The target is lysozyme from Alphaproteobacteria.

Target sequence: MVSLACIELVKKFEGCRLESYRCPANVPTVGWGHTGREVHDGLEISQAQADAWLMEDLLEAEKDVRFLVGKHPVSENQMSALTSFQFNTGKLAGSTLLRKVCEGDFDGASNEFSRWVHASGKVLPGLVRRRAAEAELFESEDV

Starting nanobody, numbered sequentially along the chain: QVQLQESGGGLVQPGGSLRLSCAASGTTSSLKYMGWYRQAPGKERELVASIFGRDNINYAESVEGRFTISRDNVKNTLYLQMNSLKPEDTAMYYCRDWLTDSWGQGTQVTVSS

The predicted pose of the binder on its target:
Amino acid sequence: MVSLACIELVKKFEGCRLESYRCPANVPTVGWGHTGREVHDGLEISQAQADAWLMEDLLEAEKDVRFLVGKHPVSENQMSALTSFQFNTGKLAGSTLLRKVCEGDFDGASNEFSRWVHASGKVLPGLVRRRAAEAELFESEDV
Amino acid sequence: QVQLQESGGGLVQPGGSLRLSCAASGTTSSLKYMGWYRQAPGKERELVASIFGRDNINYAESVEGRFTISRDNVKNTLYLQMNSLKPEDTAMYYCRDWLTDSWGQGTQVTVSS
């Protein structure tokens, strides 16, 4: 089950649009960044549908993270931060971030988020803030 | 609300050195996601140096080896040590805090013979 912390973090950085639009890669998109064959130009959805698709998309990202981390122990907050990262980048596989997680180097892993701030060769302020929030969650203690 | 105040700019001969300071007050005590930008007349503002997280430091190619970014979390101050200054380093220099999306007012650096 995807944590509330992960959901809230992703909602903070994803805009929610209830009418479909085309992302910069010209892909029909709606809700909290949802794509897929069901998304076509002119689609309108409710807030409840947007939230349901976000949950489905985050569950899929979490499955990917659990597969990549395998047997290596991580906290709930670490899982949440990695799920948010995977949801946004799709690039956890093969990353130094993943390697450090699997080595148990959590301080080093936390610092690796700050490297993932570029698009088209430029540092994007939105990505900096997003990676900072993910690193903060990764570092935080479970209650 | 964070406030950023740059200082340390001035007129210097080629080959000289300056140290810029950026004092932060208000919001962020750790200075975790900070950088220096510069803007020469007629040009776009460009990122010169950044320090993200604990020790992820990056420099623009044009200043690498000559400039050093650092921070002092006790004084809540970001620094840019600029050595071997060249006329093309002439610009208004700004510090930036990415967490609050805040900018300072800038400090002028002029390198001329």

All structures and binding effects described here are predicted by computation, not measured in a laboratory.

## Mutant 1: Y33L

Q: The binder's Tyr33, in CDR1, rests against the target's Val128 and Ala132. What does Y33L do?

A: Predicted affinity decreases sharply, and the starting design remains the template. The mutant has no reliable modelled pose. Leucine is hydrophobic too, so tyrosine's reach or flat ring probably matters.

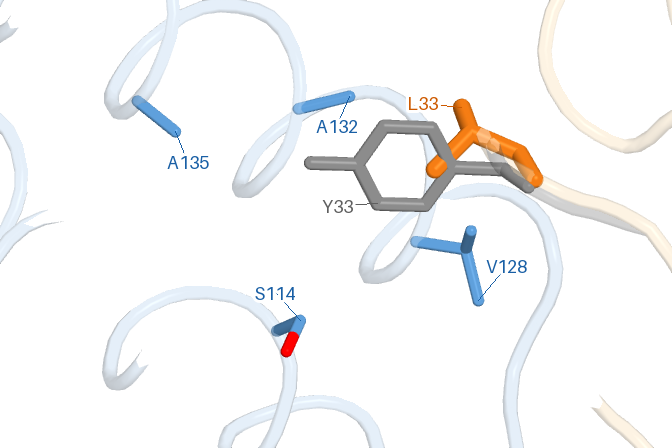
Y33L on the template's pose, with the old side chain gray, the new one orange, and target residues Ser114, Val128, Ala132 and Ala135 blue. These views use one predicted model apiece and draw its polar contacts as dashes; the text follows the consensus of the predictions, so the two can differ.

## Mutant 2: R54G

Q: Arg54 in CDR2 hydrogen-bonds through its backbone to the target's Asn111. How does R54G fare?

A: It ranks far lower and cannot be placed with confidence. Glycine keeps the backbone groups but may make the loop too flexible to hold them in position.

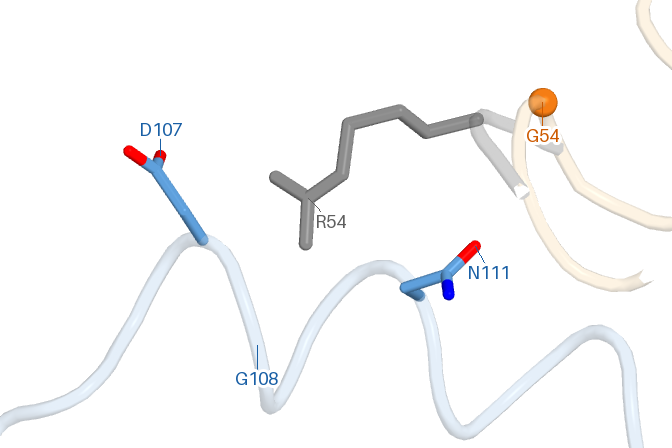
R54G on the template's pose, near target residues Asp107, Gly108 and Asn111.

## Mutant 3: G53P

Q: Gly53 in CDR2 only grazes the target's Asn111 and Ser114. What follows from G53P?

A: Predicted binding is much weaker, with no dependable pose. Proline restricts the backbone and may forbid a turn that glycine allows.

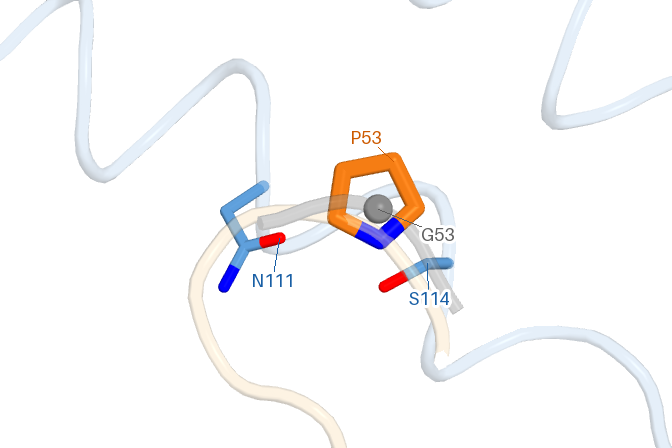
G53P on the template's pose, beside target residues Asn111 and Ser114.

## Mutant 4: G53D

Q: G53D puts an acid at the same glycine, next to the target's Asn111 and Ser114. What is the effect?

A: The mutant comes out far behind in the prediction, and its placement is uncertain. Crowding or the cost of burying a charge could be responsible.

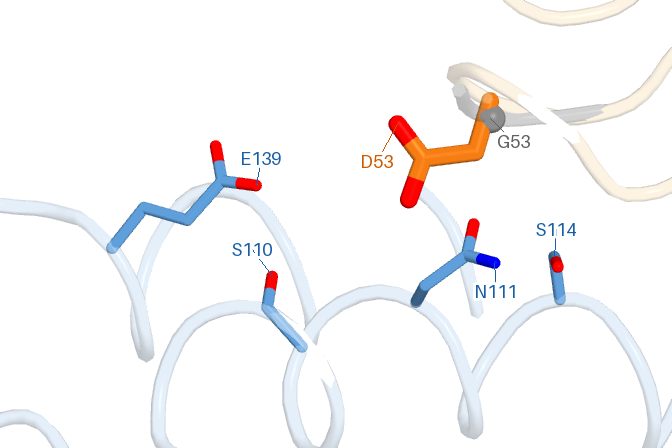
G53D on the template's pose, with target residues Ser110, Asn111, Ser114 and Glu139.

## Mutant 5: Y33I

Q: Y33I replaces the ring lying on the target's Val128 and Ala132 with a branched chain. How does it compare?

A: It ranks far below the template, without a trustworthy pose. As with leucine, hydrophobicity alone seems unable to replace tyrosine.

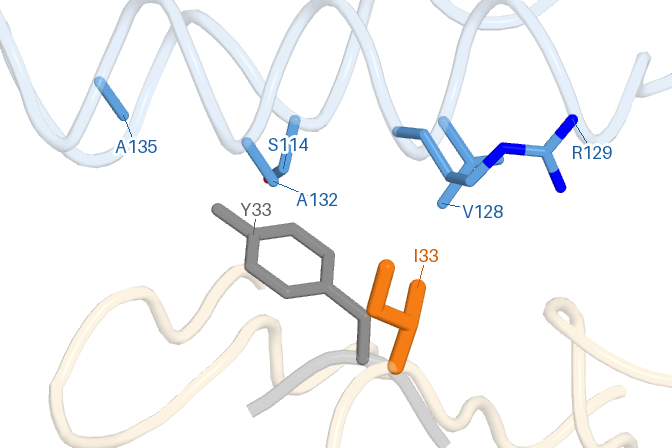
Y33I among target residues Ser114, Val128, Arg129, Ala132 and Ala135.

## Mutant 6: G53Y+N56K

Q: In CDR2, Gly53 skims the target's Asn111 and Ser114, while Asn56 hydrogen-bonds to Ser114 and leans on Arg115. What does G53Y+N56K do?

A: The pair is expected to reduce affinity greatly, and no clear pose emerges. Losing Gly53 could be enough to explain this, but the two edits cannot be separated.

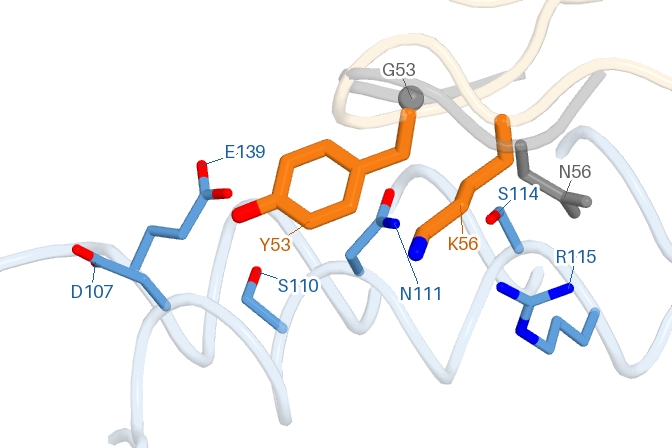
G53Y+N56K on the template's pose, with target residues including Asn111, Ser114 and Arg115.

## Mutant 7: F52Q

Q: Phe52 in CDR2 sits against the target's Val117, Val123 and Val128. What happens with F52Q?

A: Predicted affinity decreases steeply, leaving the binding mode unresolved. Valine side chains offer a polar amide no hydrogen bonds, so glutamine is probably a poor match.

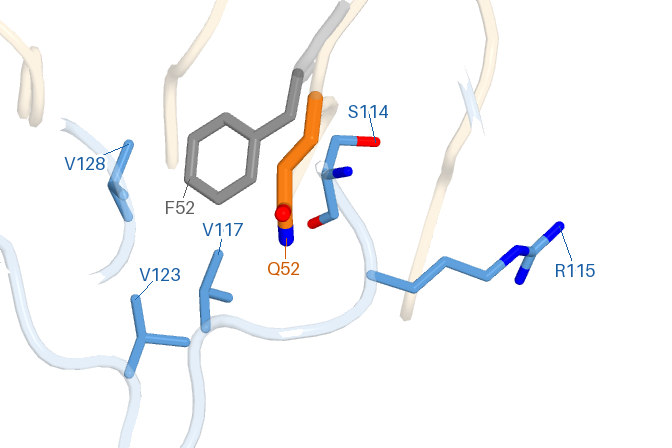
F52Q with target residues including Val117, Val123 and Val128.

## Mutant 8: Y33D+D101S

Q: Tyr33 contacts the target's Val128 and Ala132, and Asp101 in CDR3 brushes its Arg129. How does Y33D+D101S rank?

A: Far lower, with no convincing pose. An acid on a nonpolar surface and the loss of a negative charge near Arg129 could both contribute.

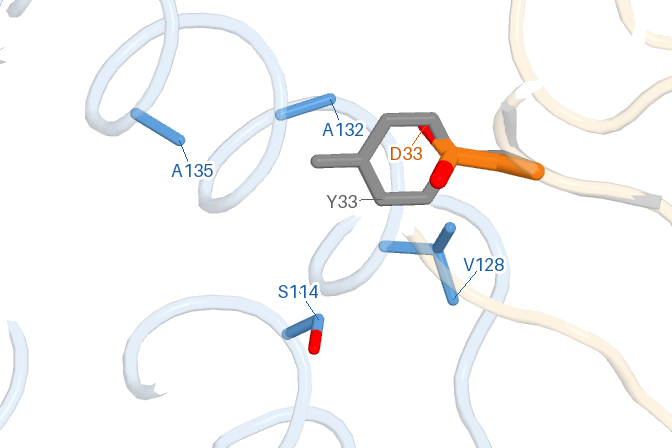
Y33D on the template's pose, facing target residues Ser114, Val128, Ala132 and Ala135.

## Mutant 9: R54Y

Q: R54Y puts a ring at Arg54, whose backbone bonds to the target's Asn111. What is the result?

A: Predicted binding is weaker, though by less than with glycine, and the pose is again uncertain. Tyrosine may preserve more of the loop's shape while giving up arginine's attraction to the target's nearby Asp107.

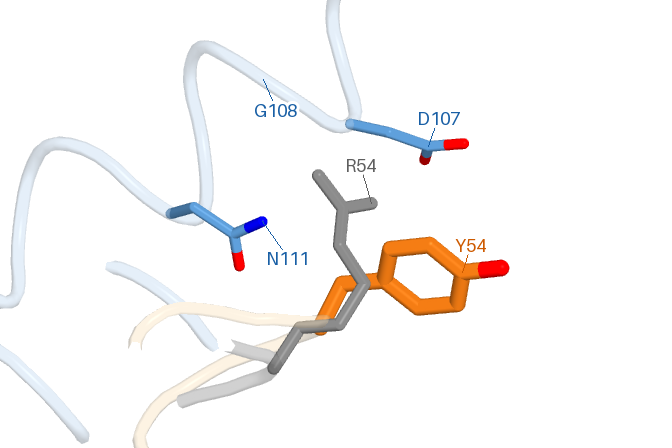
R54Y beside target residues Asp107, Gly108 and Asn111.

## Mutant 10: N56F

Q: Asn56 hydrogen-bonds to the backbone and side chain of the target's Ser114 and touches Arg115. What does N56F change?

A: Predicted affinity is about the same, so the template stays. Phe56 lies against the target's Asn111, Glu112 and Arg115, and the binder's Arg54 gains packing with Asn111. The new packing plausibly offsets the lost hydrogen bonds.

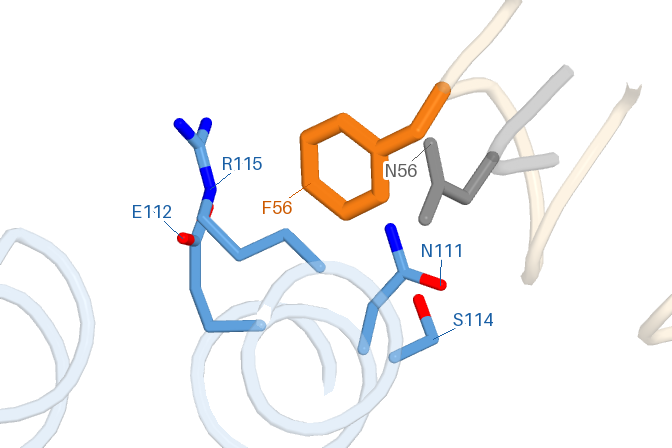
N56F with target residues Asn111, Glu112, Ser114 and Arg115.

## Mutant 11: F52L

Q: F52L shrinks the side chain covering the target's Val117, Val123 and Val128. How does it fare?

A: It comes out ahead in the prediction and becomes the template. Leu52 makes only light contact with the target's Asn111, Ser114, Val117 and Val128. Elsewhere, the binder's Leu47 meets Val123, its Arg54 settles against Asn111, and its Trp98 backbone bonds to Arg129. A smaller nonpolar residue may let the surrounding surface seat more closely.

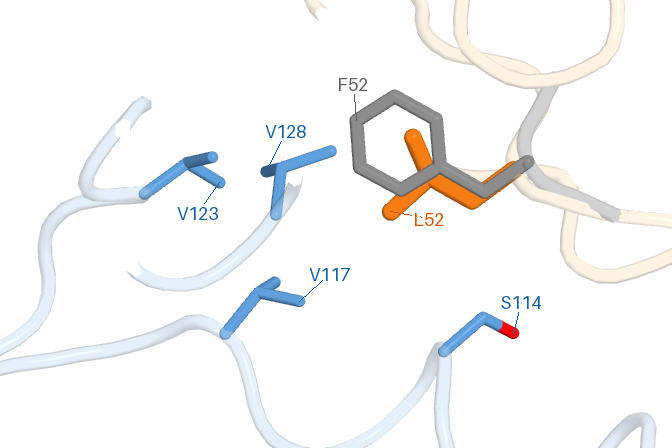
F52L with target residues Ser114, Val117, Val123 and Val128.

## Mutant 12: G53L

Q: With Leu52 in place, Gly53 still lightly touches the target's Asn111 and Ser114. What does G53L do?

A: The mutant ranks far lower and has no reliable pose. Chemically varied replacements all do poorly here, suggesting a need for glycine's small size or backbone freedom.

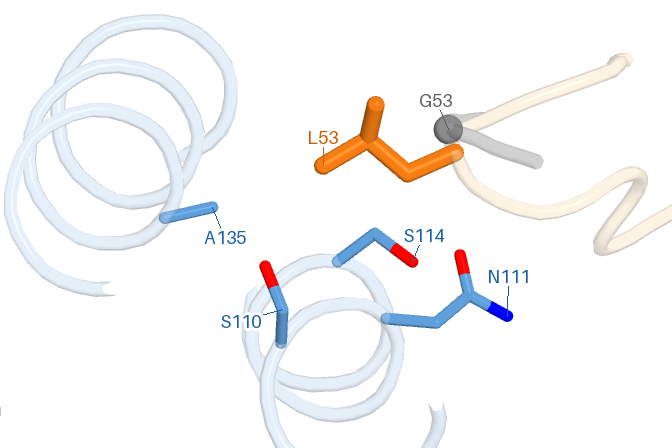
G53L on the template's pose, near target residues Ser110, Asn111, Ser114 and Ala135.

## Mutant 13: W98F

Q: Trp98 in CDR3 covers the target's Val123, Pro125 and Val128, and its backbone bonds to Arg129. What comes of W98F?

A: The edit is expected to enhance affinity and joins F52L in the template. Phe98 gives up Val123 but keeps the other contacts. The binder's Leu52 gains a backbone hydrogen bond to Ser114 and firmer contact with Val117, so the smaller ring may allow CDR2 a closer fit.

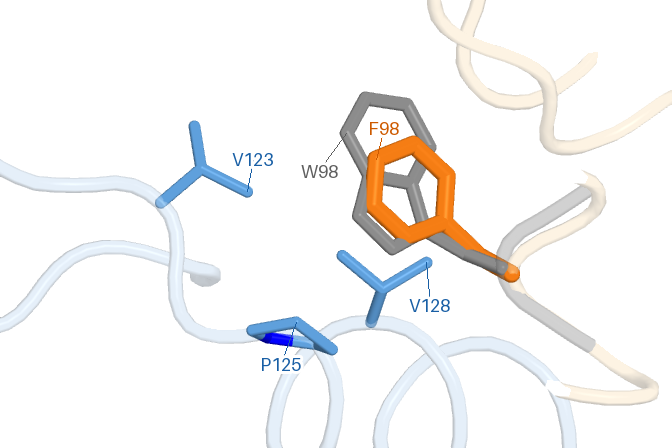
W98F against target residues Val123, Pro125 and Val128.

## Mutant 14: S29Y+N58H

Q: Neither Ser29 in CDR1 nor Asn58 in CDR2 holds a lasting contact with the target. What does S29Y+N58H do?

A: Predicted affinity decreases, and the pair is dropped. Tyr29 finds no stable partner, and His58 just reaches the target's His118. These contacts do not explain the decline.

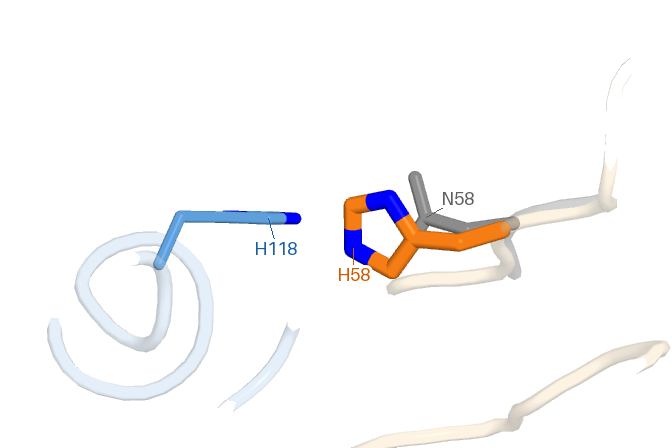
N58H beside the target's His118.

## Mutant 15: S30R+N58H

Q: Ser30 in CDR1, like Asn58, has no consistent contact with the target. How does S30R+N58H compare?

A: Predicted binding is stronger, and both edits enter the template. Arg30 forms no persistent contact, while His58 rests on the target's Val123. The binder's Lys32 gains a salt bridge to Glu139, and its Tyr33 shifts from Val128 to Ser114, touching it and bonding to its backbone. Leu47 loses Val123, and Leu52 loses its bond to Ser114. The interface appears to reseat, but neither edit can take the credit alone, especially as N58H also occurs in the lower-ranked S29Y+N58H.

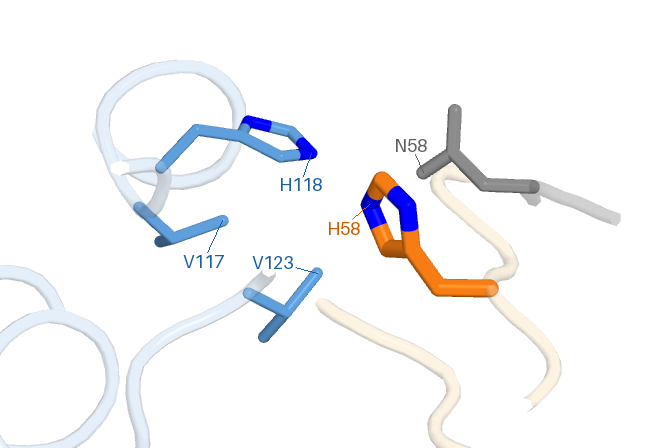
N58H with target residues Val117, His118 and Val123.

## Mutant 16: L52W

Q: Leu52 now nestles against the target's Val117 and Val128. What is the effect of L52W?

A: It comes out far behind in the prediction, with no settled pose. Tryptophan is probably too bulky for a site where leucine already outranks phenylalanine.

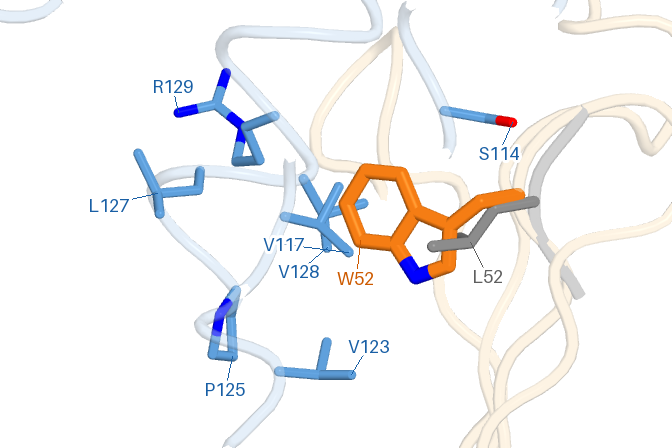
L52W on the template's pose, with target residues including Val117, Val123 and Val128.

## Mutant 17: Y33Q

Q: Tyr33 now bonds to the backbone of the target's Ser114 and lies against Ser114, Arg131, Ala132 and Ala135. What happens with Y33Q?

A: Predicted binding is far weaker, and the mutant cannot be positioned reliably. Glutamine can form hydrogen bonds but likely cannot supply the ring's broad packing surface.

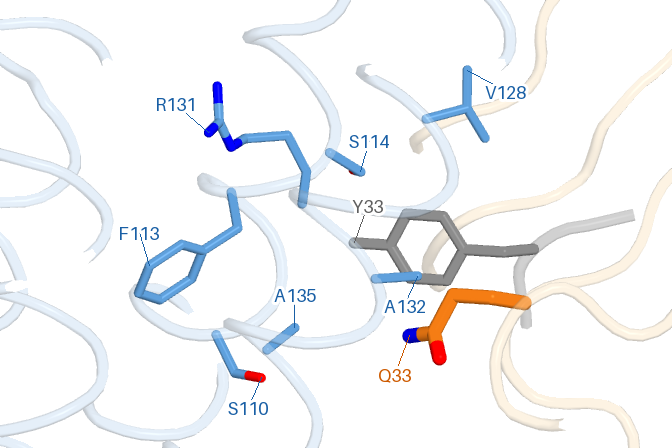
Y33Q with target residues including Ser114, Arg131, Ala132 and Ala135.

## What this target wants

The best design carries S30R+F52L+N58H+W98F. It ranks far higher than the start in the prediction, with a confidently modelled interface.

Final sequence: QVQLQESGGGLVQPGGSLRLSCAASGTTSRLKYMGWYRQAPGKERELVASILGRDNIHYAESVEGRFTISRDNVKNTLYLQMNSLKPEDTAMYYCRDFLTDSWGQGTQVTVSS

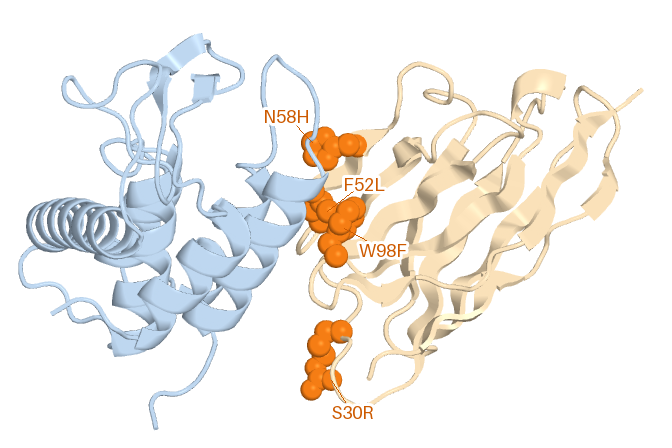
The final complex, with the target pale blue, the binder pale orange and the side chains changed from the start as orange spheres.

The predictions favor moderately sized hydrophobic side chains over the target's patch of Val117, Val123, Pro125 and Val128: leucine at binder position 52 and phenylalanine at 98. His58 adds contact with Val123, though it is favored only as tested with Arg30. At position 33 they favor tyrosine, which combines ring packing with a hydrogen bond to the target's Ser114. The binder's Leu99, never varied, covers Ala132 and Glu136.

Polar contacts surround this core. In CDR2, the predictions favor keeping Gly53 and Arg54 next to the target's Asn111, while position 56 accepts either hydrogen-bonding asparagine or a phenylalanine ring. The binder's Lys32 and Asp101 form modelled salt bridges with Glu139 and Arg129 respectively, though neither is tested alone.

The changes to avoid, according to the predictions, are aliphatic or polar substitutes for Tyr33, a side chain at 53, glycine or tyrosine at 54, and a polar or very bulky residue at 52.